A nanobody against a Rhizobium SH3b domain protein

A tryptophan on a short helix near the C-terminus is the landmark of this site on an SH3b domain-containing protein from Rhizobium. The site also takes in two acidic residues, a loop tyrosine, a hydrophobic loop and a strand bearing an arginine. All structures and outcomes here reflect how a computational model saw the interface, and none was measured at the bench.

Target sequence: MKFRTKIQLTLLAGALATAGPIVGQAAATEYAKTDVVLRSGPSALFPAVGTVLAGSRVHMYGCTKQIRWCDVRVCGRRGWIPSGDVDIEYHRQRMPISTYVHVAEKPAIAVVSFDIDTYWSQNYSQLYFYDEIGNWRTIN

Starting nanobody: QVQLVESGGGLVQPGRSLRLSCAASGYTLSLYYSAWYRQAPGKQRELVASITRFGSIKYADSVKGRFTISRDNGKNTVYLQMNSLKPEDTAVYYCNVDFDLYWGQGTQVTVSS

A model of the two together, with the target as the first chain:
């Protein structure tokens, strides 16, 4: 059995935490419902940028206005998945987004839009499809 | 339900040609990136050639000038024409669609004297 001395919390003496309140909503936690393809934009026609395993925790930034595609981060990857493939854990129950919006006391699904120039330059500038961004703008 | 079926592999002498085909069903190839990869025993899988949705083509340096990727949208098929084959081209060749998402079962190419 090994003991390790741990913990070196360095220190900033003192004065740093004039905290504003953390926004106090009990967070709903988002998960991938099924194995799902992570897309580089809000359509199945955008290039794939990975696969998300069922049950993986995701961070959801929001969904398109009609709540068909949701912008997520998972395992260091950014992309879009269909809203039907997102489960939300709320009060220790996992449910689809459609159920969550009816049962949550203050359901908030942020509405996000897709600006390909910003989104791709921030996330995909080294991927094969980035050089064709001009062609992708015209398909929009 | 996406299926990729490679064909056209075989045993050939150095200097000869082969044409690989990858026929797709359940997926419209003209809308997506397509590529050929290969893997020799004991080696990492490597990109050989790719063609994007918009027709942009890339080749590995080791095959430039000898191999040609093409796509026939009417047949929903991507091809690899392999000319001037060398023993170092010996590998299992894999069709790939939608960048790492869909893979065929592979077809063996063997170049030996």
């Amino acid at each position: 059995m090994k003991f390790r001395t741990k913990i070196q919390l360095t220190l900033l003496a003192g004065a740093l935490a004039t905290a504003g309140p953390i926004v106090g909503q009990a967070a709903a936690t988002e998960y991938a419902k099924t194995d799902v393809v992570l897309r580089s934009g809000p359509s199945a026609l955008f290039p794939a940028v990975g696969t998300v395993l069922a049950g993986s925790r995701v961070h959801m930034y929001g969904c398109t206005k009609q709540i068909r595609w949701c912008d997520v981060r998972v395992c260091g990857r950014r992309g879009w998945i269909p809203s039907g493939d997102v489960d939300i854990e709320y009060h220790r129950q996992r449910m689809p987004i459609s159920t969550y919006v009816h049962v949550a006391e203050k359901p908030a699904i942020a509405v996000v839009s897709f600006d390909i120039d910003t989104y791709w330059s921030q996330n995909y500038s080294q991927l094969y499809f980035y050089d064709e961004i001009g062609n992708w703008r015209t398909i929009n | 339900q996406v299926q990729l079926v490679e064909s056209g592999g075989g045993l050939v002498q150095p200097g000869r040609s082969l044409r690989l085909s990858c026929a797709a069903s359940g997926y419209t190839l003209s809308l997506y990136y397509s590529a050929w990869y290969r893997q020799a025993p004991g080696k990492q899988r490597e990109l050989v050639a790719s063609i994007t949705r918009f027709g942009s083509i890339k080749y590995a340096d080791s095959v430039k000038g000898r191999f040609t990727i093409s796509r026939d949208n009417g047949k929903n098929t991507v091809y690899l024409q392999m000319n001037s084959l060398k023993p170092e081209d010996t590998a299992v060749y894999y069709c790939n669609v939608d960048f790492d998402l869909y893979w065929g079962q592979g077809t063996q190419v063997t170049v030996s004297s």

Numbering is sequential along each chain. At the start, the nanobody's CDR1 lay against target Leu45 and Tyr128, CDR2 covered the region from Glu132 through Trp136 to Ile139, and CDR3 reached Val37, Arg39, Ala48 and Tyr128. Each candidate carried two mutations in the nanobody and was compared with the parent, the best design up to that point.

1. Mutating tyrosine 32 to lysine and threonine 52 to aspartate was predicted to weaken binding greatly. The candidate could not be placed reliably on the target. In the parent, Tyr32 rested on target Leu45 and hydrogen-bonded to the Ala44 backbone, while Thr52 hydrogen-bonded to target Glu132. A charge beside a leucine and a carboxylate facing another could each have done the damage.

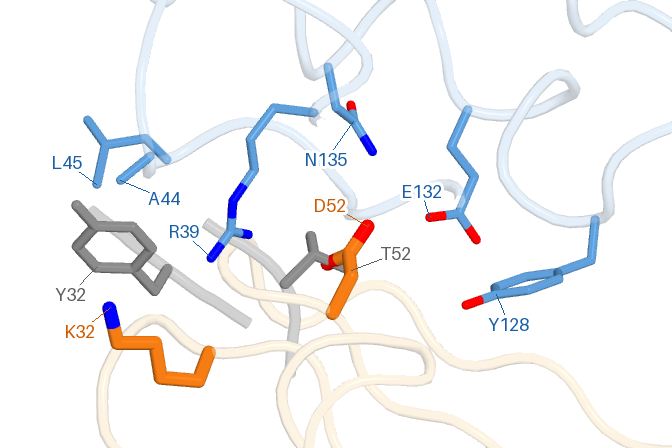
Tyrosine 32 to lysine and threonine 52 to aspartate near target Leu45 and Glu132, with old side chains gray, new ones orange and target residues blue. Throughout, dashed lines are the polar contacts of just the one model drawn; the text follows the consensus of the predictions, so the two can differ.

2. With tyrosine 32 to leucine and arginine 53 to glycine, predicted binding was much weaker. No dependable pose emerged. Leucine kept position 32 hydrophobic but lacked the flat ring that had met target Leu45, and glycine removed the long side chain that had lain against target Trp136.

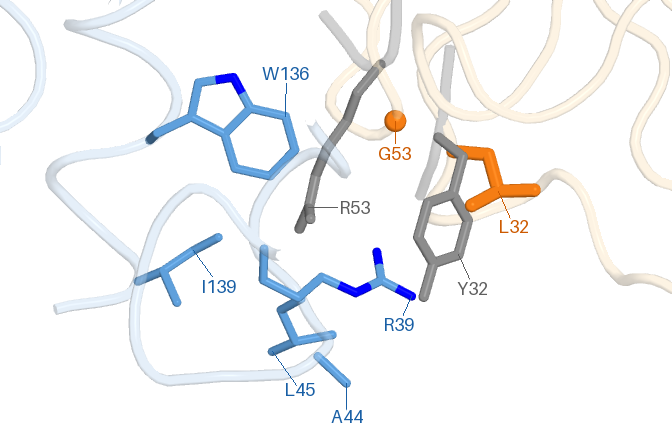
Tyrosine 32 to leucine and arginine 53 to glycine, with target Ala44, Leu45 and Trp136.

3. Aspartate 98 to glutamate with leucine 101 to glutamine ranked worse. Glu98 kept the salt bridge to target Arg39 but lost the hydrogen bond to the Ala48 backbone, perhaps because it was too long to make both. Gln101 still touched target Val37 and added hydrogen bonds to the Gly50 backbone and Thr51. These evidently did not compensate, and the nanobody's Tyr32 also lost its bond to target Ala44.

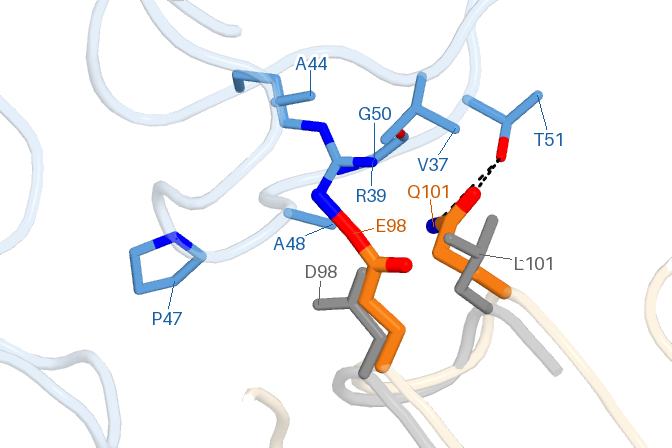
Aspartate 98 to glutamate and leucine 101 to glutamine, with target Val37, Arg39, Ala48, Gly50 and Thr51.

4. The calculation disfavored tyrosine 27 to glycine combined with leucine 101 to phenylalanine. Tyr27 had only grazed target Arg39, and Phe101 met target Val37 as leucine had. The losses lay elsewhere: Tyr32 let go of target Ala44 and Leu45, and Asp98 of the target's Ala48 backbone, suggesting that the nanobody had shifted.

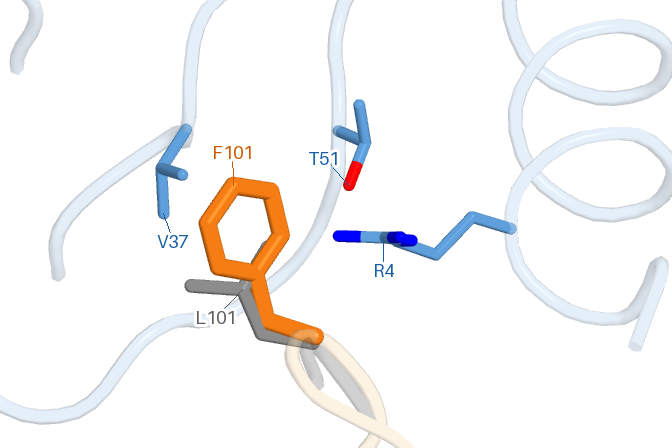
Leucine 101 to phenylalanine near target Val37 and Thr51, with the old binder laid onto the new pose.

5. Leucine 31 to tryptophan and phenylalanine 54 to histidine were together predicted to be strongly deleterious. The binding mode became uncertain. Phe54 had been nestled among target Glu132, Asn135, Trp136 and Ile139, where a smaller, more polar ring probably fitted poorly. Tryptophan may also have been too bulky for Leu31's place against target Leu45.

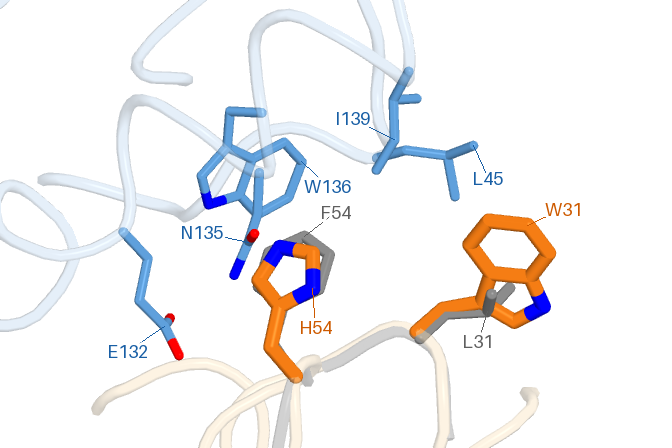
Leucine 31 to tryptophan and phenylalanine 54 to histidine, laid onto the earlier pose, with target Leu45, Trp136 and Ile139.

6. Tyrosine 32 to phenylalanine with phenylalanine 99 to glycine was predicted to strengthen binding. Phe32 kept a ring on target Leu45 without the hydrogen bond to Ala44. Gly99 gave up most of the contact with target Tyr128, while Leu101 gained one with target Ala48. Removing a bulky group may have let CDR3 settle closer, though neither mutation was tested alone. This candidate became the parent.

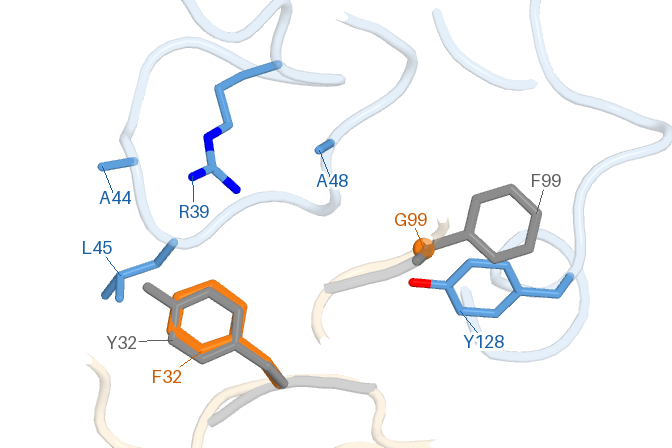
Tyrosine 32 to phenylalanine and phenylalanine 99 to glycine, with target Ala44, Leu45, Ala48 and Tyr128.

7. Tyrosine 33 to phenylalanine plus leucine 101 to phenylalanine ranked far worse. Phe33 stayed against target Tyr128, and Phe101 kept target Val37 while exchanging Ala48 for Thr51. Leu31 and Thr52 even gained packing, on target Leu45 and Tyr128 respectively, so the contacts did not explain so large a drop.

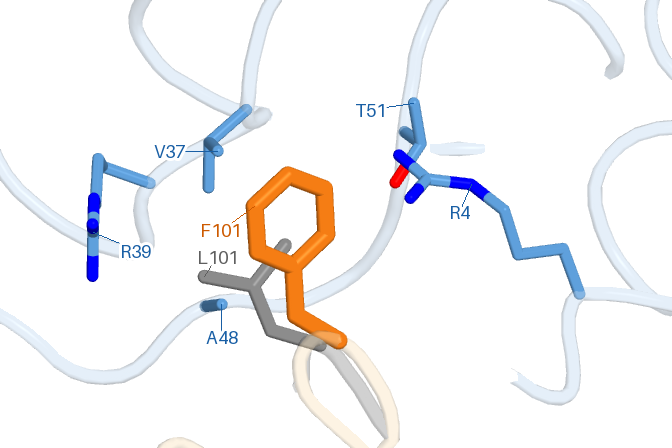
Leucine 101 to phenylalanine, with target Val37, Ala48 and Thr51.

8. Predicted binding was much weaker after tyrosine 27 to phenylalanine and leucine 31 to isoleucine. In this parent, Tyr27 hydrogen-bonded to target Arg39, and phenylalanine made no lasting contact. Position 31 only brushed target Leu45 with either side chain, leaving the missing hydroxyl as the more visible explanation.

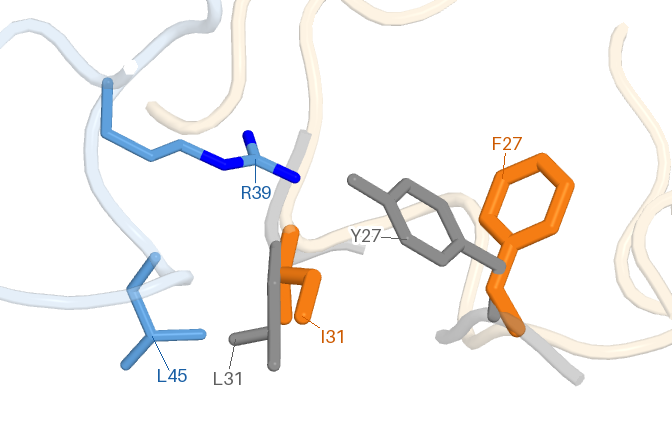
Tyrosine 27 to phenylalanine and leucine 31 to isoleucine, with target Arg39 and Leu45.

9. Threonine 52 to serine with aspartate 100 to asparagine was favored by the calculation. Ser52 preserved the hydrogen bond to target Glu132 without threonine's packing, so the methyl group seemed dispensable. Position 100 had no stable contact before or after, but the neighboring Gly99 backbone gained a hydrogen bond to target Tyr128. Both mutations were carried forward.

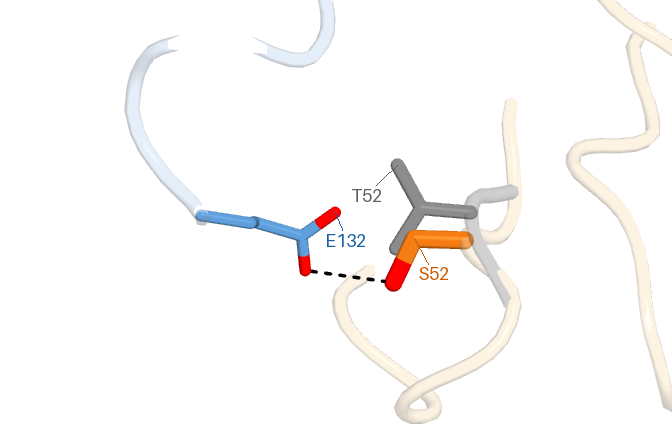
Threonine 52 to serine beside target Glu132.

10. Tyrosine 33 to histidine and glycine 55 to aspartate were jointly predicted to be beneficial. His33 kept a ring against target Tyr128, and Asp55, like the glycine, did not engage the target. A salt bridge appeared between the nanobody's Lys58 and target Asp131, possibly through a small adjustment of CDR2. This became the new parent.

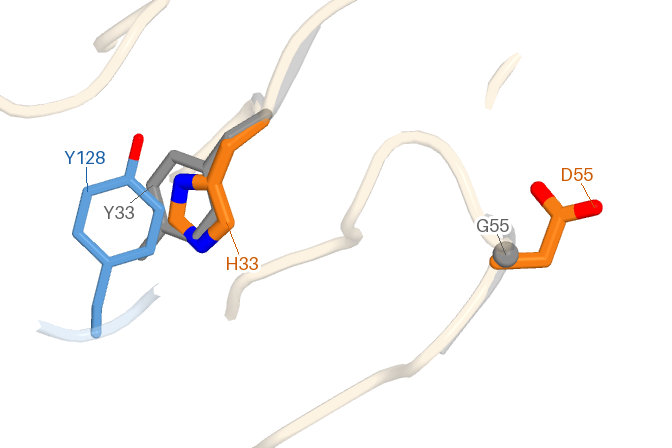
Tyrosine 33 to histidine and glycine 55 to aspartate, with target Tyr128.

11. The calculation strongly disfavored arginine 53 to lysine with glycine 99 to methionine. Lys53 still lay on target Trp136, but Met99 replaced the backbone hydrogen bond to target Tyr128 with side-chain packing. Lys58 lost target Asp131, and Leu101 lost target Ala48. That Ala48 contact had appeared alongside Gly99, consistent with bulk at position 99 holding CDR3 away.

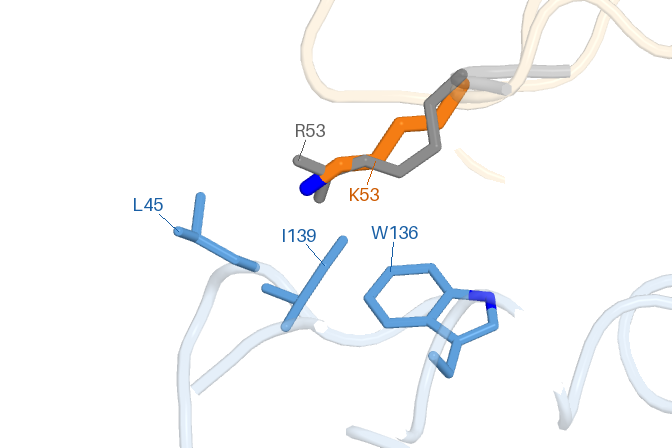
Arginine 53 to lysine, with target Leu45, Trp136 and Ile139.

12. Phenylalanine 32 to isoleucine together with serine 56 to arginine was predicted to weaken binding sharply. Ser56 had scarcely reached target Glu132, whereas Arg56 packed against it and formed a salt bridge with target Asp131. Ile32, however, lost hold of target Leu45, which suggested that the ring mattered more than an extra charge pair.

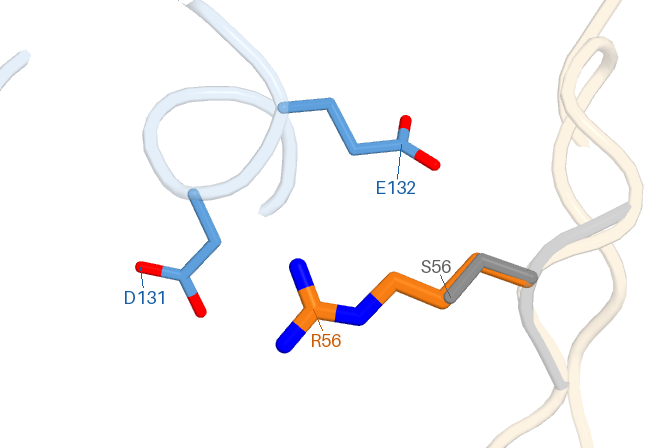
Serine 56 to arginine near target Asp131 and Glu132, with the old binder laid onto the new pose.

13. Histidine 33 to tyrosine with aspartate 98 to glycine ranked far worse. No convincing pose was found. Tyr33 had sat against target Tyr128 in earlier parents, so the likelier cause was removing the Asp98 carboxylate, which had held both target Arg39 and the Ala48 backbone.

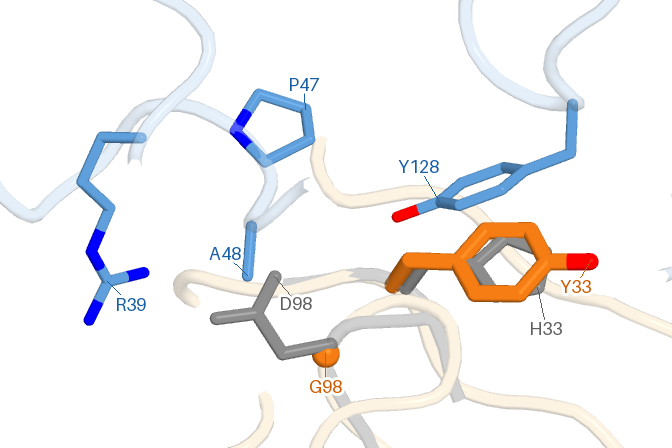
Histidine 33 to tyrosine and aspartate 98 to glycine, with target Arg39, Ala48 and Tyr128.

14. For phenylalanine 54 to leucine and leucine 101 to phenylalanine, predicted binding was far weaker. The pose was unresolved. Leucine offered less surface to the target's Trp136 helix, while phenylalanine crowded a position that had fitted against target Val37 and Ala48. Phe101 had already featured in poorer candidates, so the blame could not be assigned to position 54 alone.

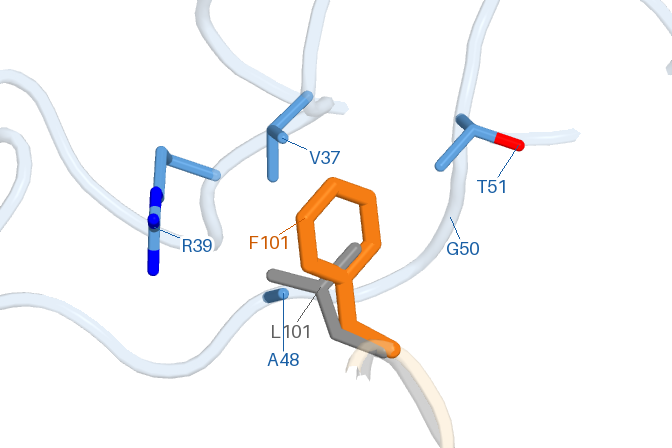
Leucine 101 to phenylalanine, laid onto the earlier pose, with target Val37, Ala48 and Thr51.

15. Phenylalanine 32 to leucine with phenylalanine 54 to isoleucine was predicted to be highly deleterious. Its placement on the target was unreliable. The rings facing target Leu45 and Trp136 had both become branched aliphatic groups, so hydrophobicity alone was apparently insufficient for at least one of them.

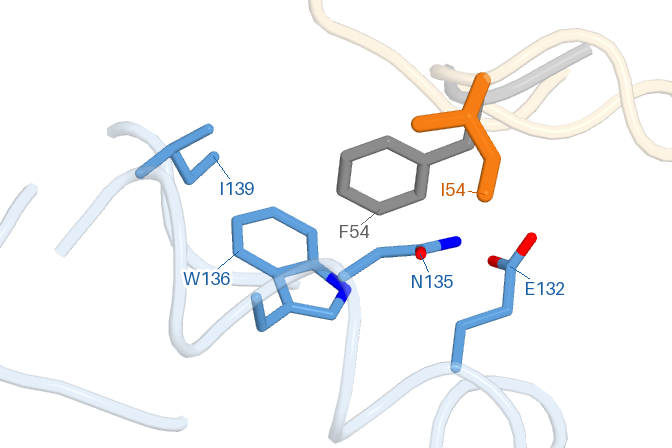
Phenylalanine 54 to isoleucine, laid onto the earlier pose, with target Glu132, Asn135, Trp136 and Ile139.

The best design was candidate 10, which ranked far better than the start and had a confidently predicted interface. It carried Phe32, His33, Ser52, Asp55, Gly99 and Asn100.

Final nanobody: QVQLVESGGGLVQPGRSLRLSCAASGYTLSLFHSAWYRQAPGKQRELVASISRFDSIKYADSVKGRFTISRDNGKNTVYLQMNSLKPEDTAVYYCNVDGNLYWGQGTQVTVSS

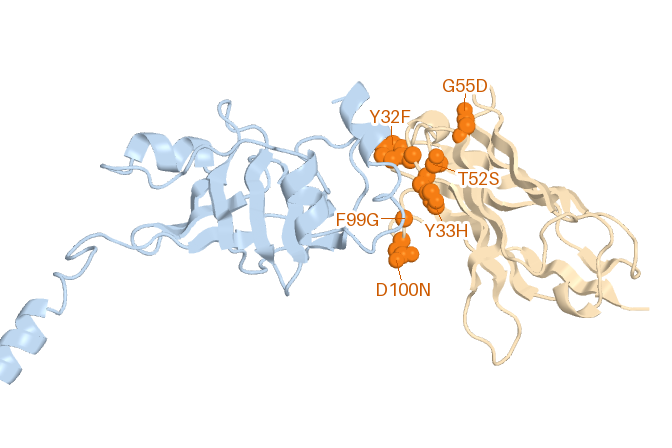
The final complex, with the target pale blue, the binder pale orange and the side chains that differ from the start as orange spheres.

Because mutations came in pairs, what this target wants at any one position remains an inference. The predictions favored an aromatic ring at nanobody position 32 against target Leu45, phenylalanine at 54 against Trp136 and Ile139, and aspartate at 98 to hold Arg39 and the Ala48 backbone. Around these anchors, they favored Tyr27 bonding to target Arg39, His33 on Tyr128, a small hydroxyl at 52 for Glu132, Arg53 along Trp136 and Lys58 paired with Asp131. In CDR3, they preferred glycine at 99, with its backbone reaching target Tyr128, and leucine at 101 against Val37 and Ala48.

The calculation disfavored candidates with nonaromatic residues at 32, any tested replacement at 54 or 98, a carboxylate at 52, methionine at 99, or phenylalanine or glutamine at 101. New polar contacts did not rescue predicted binding when an anchor was disturbed.